Q: The target is a bacterial clan AA aspartic protease of the AF_0612 family: MGFVYAMTEVTNVAGDGGCYRASFLVDTGAIDTVIPANELDTIGVARKNKRSYELADGSHVSYDAGYALVRIGGEEVAANVIFGENDTEPLLGVTALESAGFVVDPVNRVLKKVVMPLK

The starting binder is a 72-residue minibinder: NLEFKALFSELMDLWDEVRERPDDPDVQAQFDEIWDIMSEYQQKGYDEDSEEGQAKLAEIRAKMEALKEALQ

This is the structural model for those sequences.
Amino acid sequence: MGFVYAMTEVTNVAGDGGCYRASFLVDTGAIDTVIPANELDTIGVARKNKRSYELADGSHVSYDAGYALVRIGGEEVAANVIFGENDTEPLLGVTALESAGFVVDPVNRVLKKVVMPLK
Amino acid sequence: NLEFKALFSELMDLWDEVRERPDDPDVQAQFDEIWDIMSEYQQKGYDEDSEEGQAKLAEIRAKMEALKEALQ
């Protein structure tokens, strides 16, 4: 079993800043989608709030967060996105994945479109 | 997977050029077509050793070469 990647497009909610395209690592252990901050800035995603995390050594790091349109496998959803380090690998978090109606097929290492439960 | 990974790497190099030409609809359309075909290939999990997989990879290669020509 190996890593799952998804070709993903990201645009600002207004649709007026171009797009960011990349192969995102699908990380079902991550709640939020993480994208290099410079790429989000380039496509005009607005910073709306902050998220803070405690590292293993007890120190803290803070990231800005915003909302973007994320397109995966022909499905587009509005998702919370974290302004990650500029050299970070982009991660597709579980909230965006489930909002687009996908689950991971770990055997075939692909995303499968499914009918999601209402609750 | 090795051939798809190599093609994807090539595509991302071309994206760096294509994104700098927002006013060139031909280049934009050609890139979008390749992106959509490769995304479908990835989502469907084609076996690159199959006839179907090889046919899709050949289509991607041909369109990739056409895009490279258009960018010159």
């Amino acid at each position: 079993m190996g890593f799952v990647y998804a070709m993903t497009e990201v645009t600002n909610v207004a649709g007026d800043g171009g797009c960011y395209r990349a192969s995102f690592l699908v990380d079902t252990g991550a709640i939020d989608t993480v994208i290099p901050a410079n790429e989000l800035d380039t496509i005009g995603v607005a910073r709306k709030n902050k998220r803070s995390y405690e590292l293993a050594d007890g120190s803290h790091v803070s990231y800005d967060a915003g909302y973007a349109l994320v397109r995966i496998g022909g499905e587009e959803v509005a998702a919370n996105v974290i302004f990650g380090e500029n050299d970070t690998e982009p991660l597709l978090g579980v909230t965006a994945l489930e909002s687009a109606g996908f689950v991971v097929d770990p055997v075939n290492r692909v995303l499968k479109k499914v009918v999601m439960p209402l609750k | 997977n090795l051939e798809f990974k190599a093609l994807f790497s090539e595509l991302m190099d071309l994206w760096d050029e294509v994104r700098e030409r927002p006013d060139d609809p031909d280049v934009q359309a050609q890139f979008d077509e390749i992106w959509d075909i490769m995304s479908e290939y990835q989502q469907k999990g084609y076996d690159e050793d199959s006839e179907e997989g090889q046919a899709k990879l050949a289509e991607i290669r041909a369109k990739m070469e056409a895009l490279k020509e258009a960018l010159q």

Where do they meet?

A: Mainly on the target's strands, around Met7 and Arg21, with Phe102, Val110 and Leu111 nearby. The binder contributes its first two helices, with its Trp35 lying across target residues 7–9, 21 and 22. All structures and binding effects here are computed, not measured, and may be mistaken.

Q: What does the first step, Phe31Trp/Gln42Val in the binder, do?

A: It is predicted to destabilize the complex greatly. The binder shifts: position 31 leaves target Arg21 for Gly73. Valine touches target Tyr5 and Met7 but cannot keep glutamine's hydrogen bond to the Met7 backbone.

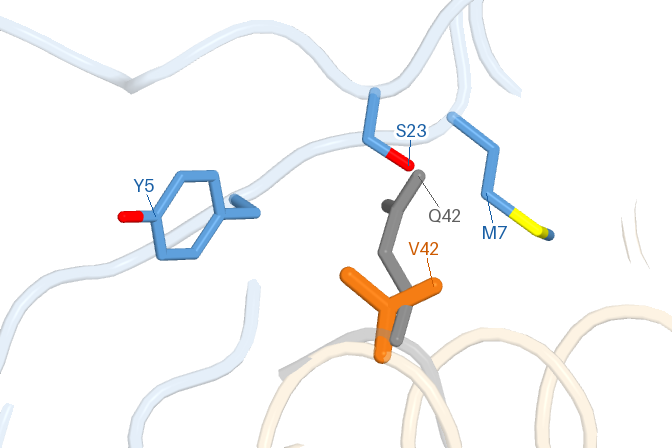
Gln42Val near target Tyr5, Met7 and Ser23, with the old binder overlaid on the new pose (old side chain gray, new orange, target blue). These views use one predicted model apiece and draw its polar contacts as dashes; the text counts only contacts that most of the models share.

Q: And Met12Ser/Phe31Asp?

A: Predicted affinity is much lower. Asp31 trades packing against target Arg21 for a salt bridge, while Ser12 loses methionine's faint contact there. The binder's tryptophans also lose target Cys19 and Glu9, suggesting that the charge pair cannot compensate for lost packing.

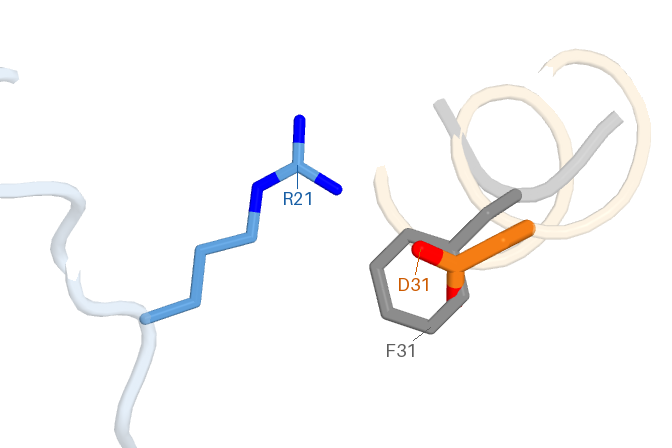
Phe31Asp beside target Arg21.

Q: What about Met38Leu/Gln42Lys?

A: Predicted affinity is essentially unchanged, so the parent, the best design so far, stays. Leucine covers target Met7 as methionine does. Lys42 loses the backbone hydrogen bond, but binder Phe4 settles against Met7, perhaps compensating.

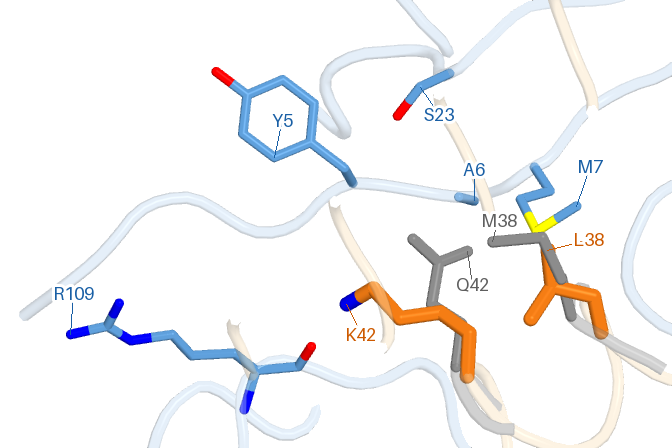
Met38Leu and Gln42Lys near target Tyr5, Ala6 and Met7.

Q: How does Gln43Ile/Gly45Gln fare?

A: It is predicted to boost binding and becomes the parent. Where glutamine only grazes target Phe102 and Leu111, isoleucine rests against both, a natural match of hydrophobic groups. Gln45 adds a loop side chain that reaches target Val110. Either or both could explain the gain.

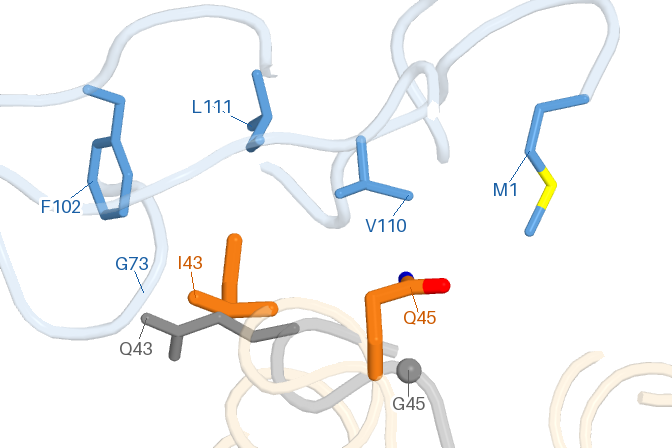
Gln43Ile and Gly45Gln near target Phe102, Val110 and Leu111.

Q: What follows from Trp15Phe/Met64Leu?

A: The predicted effect is strongly negative. The smaller ring keeps target Arg21 but loses Cys19, and position 64, in the third helix, has no lasting target contact either way. That small change hardly explains the drop.

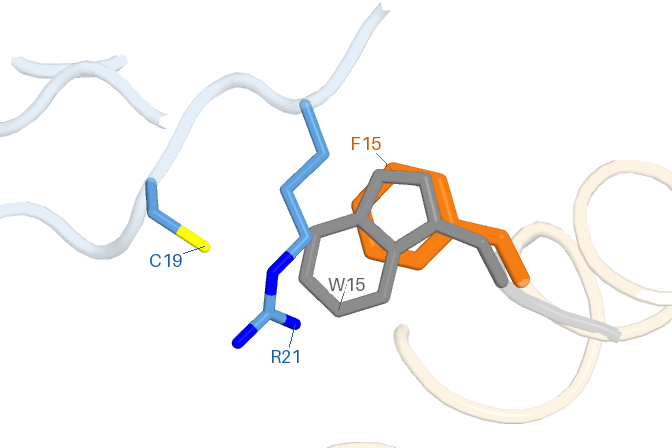
Trp15Phe beside target Cys19 and Arg21.

Q: And Phe4Tyr/Gln45Arg?

A: Predicted affinity is lower. Position 4 still skims target Met7 and position 45 still meets Val110, so the contacts offer no explanation.

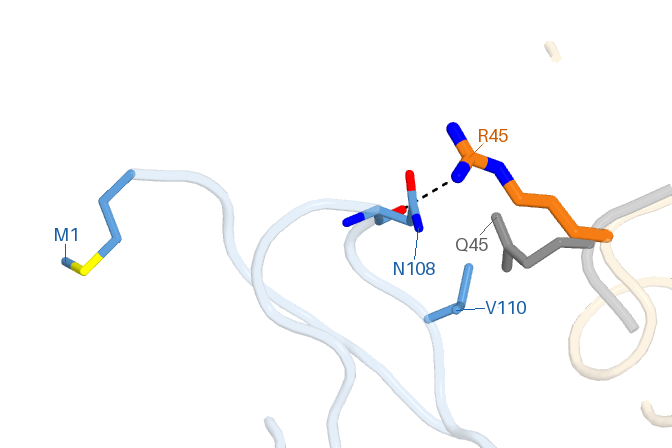
Gln45Arg near target Asn108 and Val110.

Q: What happens with Phe4Val/Arg19Ile/Asp32Met/Gln42Leu?

A: These replacements are predicted to diminish binding sharply, leaving no reliable placement for the binder. Hydrophobic side chains cannot make the parent's salt bridges, binder Arg19 to target Glu39 and binder Asp32 to target Arg21, or the hydrogen bond from position 42. Their combined loss may be responsible.

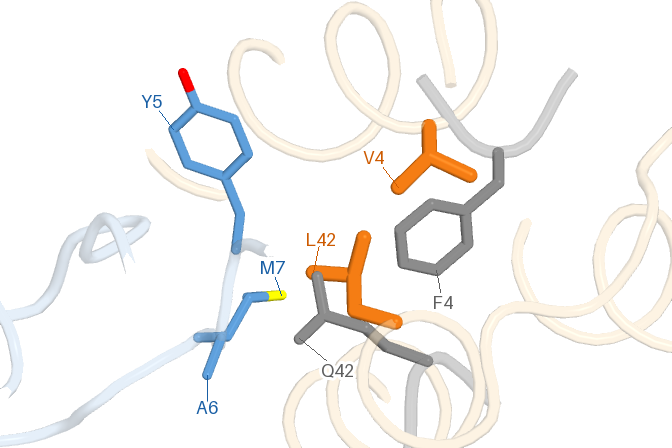
Gln42Leu and Phe4Val near target Tyr5, Ala6 and Met7.

Q: How about Leu11Ala/Met12Phe?

A: The pair is predicted to destabilize the complex. Phe12 lies against target Ala22 and Ser23, but Ala11 gives up a light touch on Met7. Binder Trp35 loses target Glu9 and binder Ser39 loses Met7, so the new packing may come at the second helix's expense.

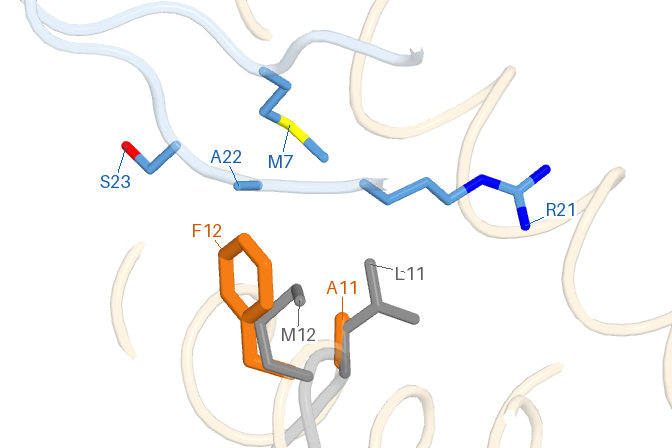
Leu11Ala and Met12Phe near target Met7, Ala22 and Ser23.

Q: What of Phe8Tyr/Leu11Phe/Phe31Gln/Met38Ser?

A: The predicted effect is negative. Tyr8 adds a hydrogen bond to the backbone of target Ser23, but Gln31 only brushes Arg21, and Phe11 drifts off Met7. Ser38 still meets Met7, with less hydrophobic surface to offer. Thinner packing may outweigh the new bond.

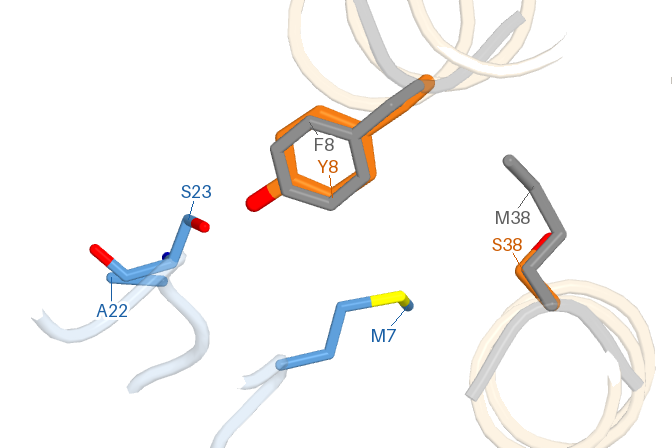
Phe8Tyr and Met38Ser near target Met7 and Ser23.

Q: And Leu11Lys/Asp36Glu?

A: Predicted affinity falls steeply, and the binding arrangement becomes uncertain. Lysine puts a charge where leucine skirts the hydrophobic target Met7. The parent's Asp36 pairs with target Arg71 close to negative Glu9, a spot that may not suit a longer acid.

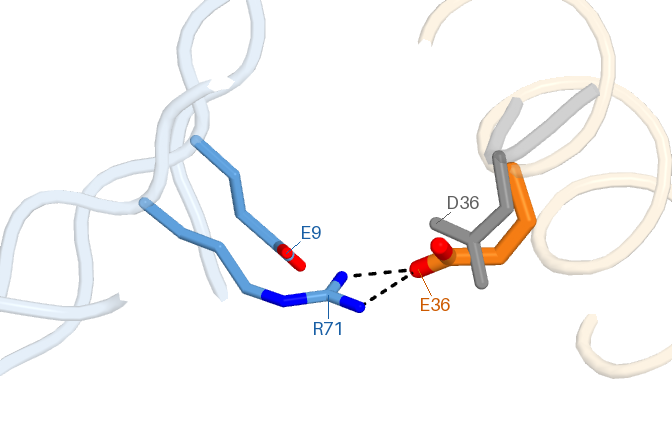
Asp36Glu near target Glu9 and Arg71.

Q: What does Asp32Ser/Gln42Glu do?

A: It is predicted to stabilize the complex, and both replacements carry forward. Glu42 keeps the hydrogen bond to the target Met7 backbone and now packs against Met7 as well as Ala6. Ser32 surrenders the salt bridge to target Arg21, and binder Trp35 loses Glu9, so neither contact appears essential.

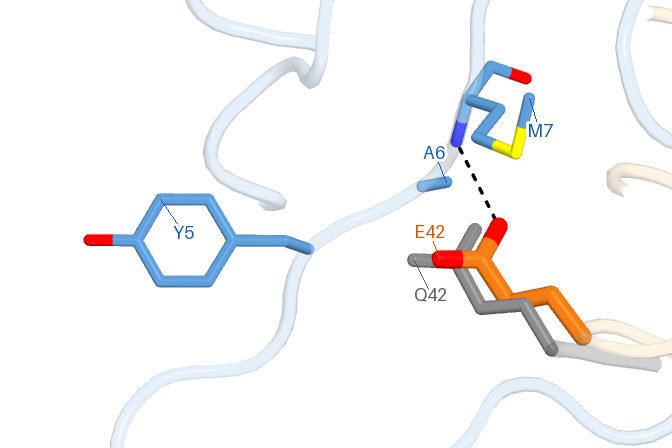
Gln42Glu beside target Tyr5, Ala6 and Met7.

Q: What about Trp35Asn/Ser39Val?

A: The predicted effect is heavily negative, with no dependable binding geometry. Asparagine is probably too small to replace the ring spanning target Met7, Thr8, Arg21 and Ala22. Valine also lacks the hydroxyl with which the parent's Ser39 bonds to the backbone of target Gly73.

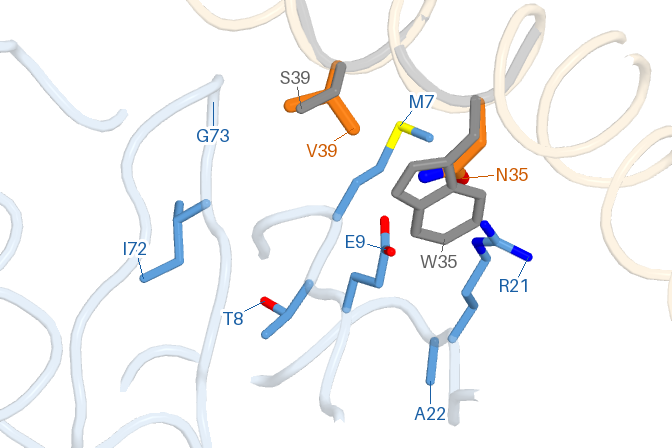
Trp35Asn and Ser39Val overlaid on the parent's pose, near target Met7, Arg21 and Gly73.

Q: And Phe4Leu/Leu11Asn/Met38Tyr/Glu42Pro?

A: Predicted affinity is far lower, and the model cannot place the binder with confidence. All four parent residues touch target Met7, two only lightly. Proline removes the side-chain hydrogen bond and may distort the helix, though its share of the loss is unknown.

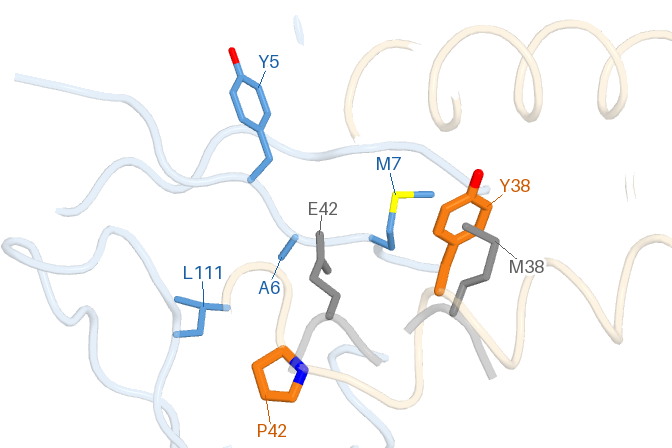
Glu42Pro and Met38Tyr near target Ala6 and Met7.

Q: How does Leu7Ala/Trp15Phe/Phe31His/Met64Leu turn out?

A: Predicted affinity is higher, making this the parent. Phe15 now contacts target Cys19, Tyr20 and Arg21, while His31 and the binder's Ser32 both hydrogen-bond to Arg21. Positions 7 and 64 stay off the interface. Trp15Phe/Met64Leu fares poorly in the earlier setting, so its effect seems to depend on other residues, perhaps those at 31 and 32.

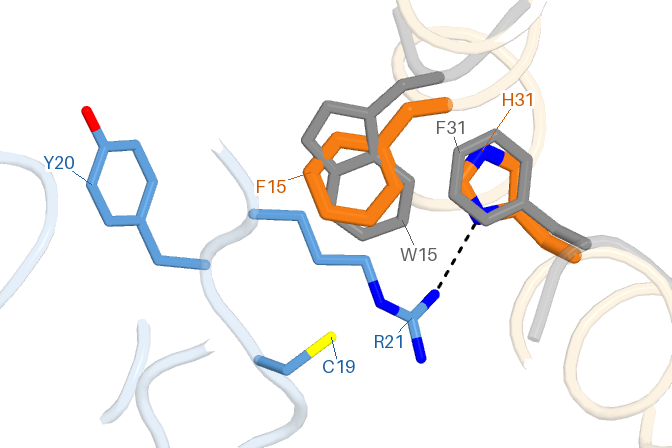
Trp15Phe and Phe31His beside target Cys19, Tyr20 and Arg21.

Q: What comes of Met12Phe/Ser32Tyr/Met38Phe/Ile43Lys?

A: The set is predicted to destabilize the complex severely, and no convincing pose emerges. Three added rings may crowd the surface around target Met7 and Arg21, one displacing the serine that bonds to Arg21. Lysine also brings charge to hydrophobic target Phe102 and Leu111.

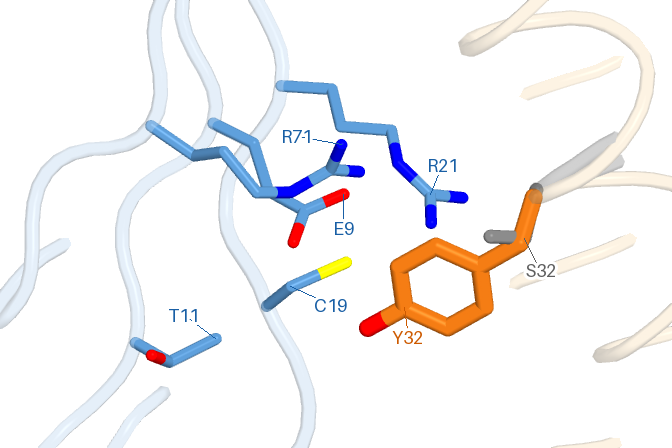
Ser32Tyr overlaid on the parent's pose, near target Glu9, Arg21 and Arg71.

Q: And Phe15Trp/Ile43Gln?

A: Restoring these starting residues is predicted to diminish binding. Trp15 loses target Tyr20, and Gln43 exchanges packing on target Phe102 and Leu111 for a hydrogen bond to the Leu111 backbone. Binder Ser39 also loses its bond to target Gly73. Hydrophobic contact again seems preferable at 43, although neither replacement is tested alone.

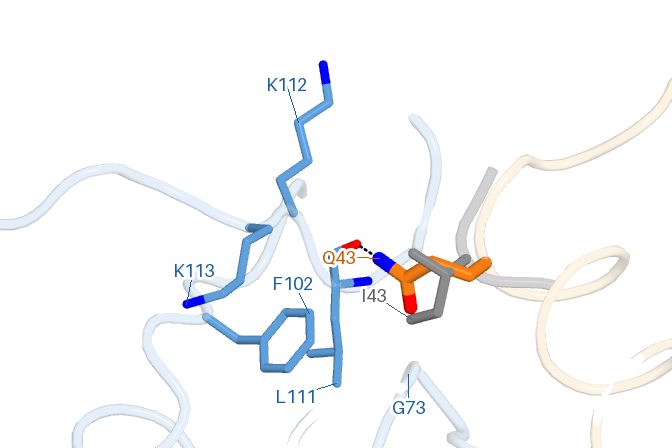
Ile43Gln near target Gly73, Phe102 and Leu111.

Q: Which design is best overall?

A: The one carrying Leu7Ala/Trp15Phe/Phe31His/Asp32Ser/Gln42Glu/Gln43Ile/Gly45Gln/Met64Leu. Its predicted affinity is far higher than the starting binder's, and its interface is modelled with confidence.

Its sequence is: NLEFKAAFSELMDLFDEVRERPDDPDVQAQHSEIWDIMSEYEIKQYDEDSEEGQAKLAEIRAKLEALKEALQ

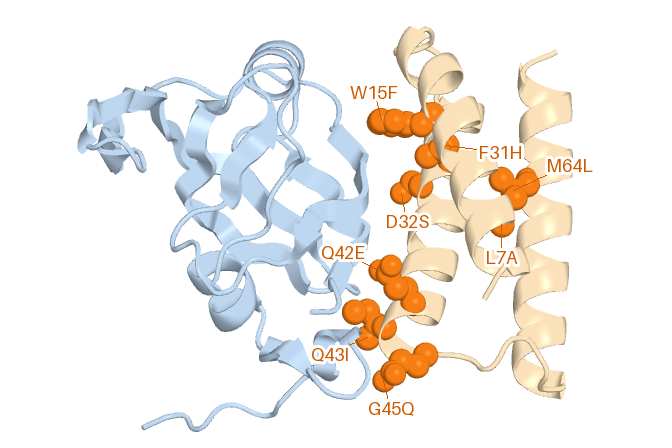
The final complex, target pale blue and binder pale orange, with side chains that differ from the start as orange spheres.

Q: What does this target want from a binder?

A: The predictions favor hydrophobic cover for target Met7 from binder Phe8, Trp35 and methionine or leucine at 38, plus Ile43 against target Phe102 and Leu111, and Gln45 against Val110. Around target Arg21, they favor binder Phe15 together with the hydrogen-bonding His31 and Ser32. Binder Ser39 and Glu42 supply polar groups for the target backbone at Gly73 and Met7, while binder Arg19 and Asp36 pair with target Glu39 and Arg71.

They disfavor combinations that shrink binder Trp35, add several bulky rings, put lysine at binder positions 11 or 43, or strip out several polar contacts at once. Since every step combines replacements, these are inferred preferences, and a side chain's value can change with its surroundings.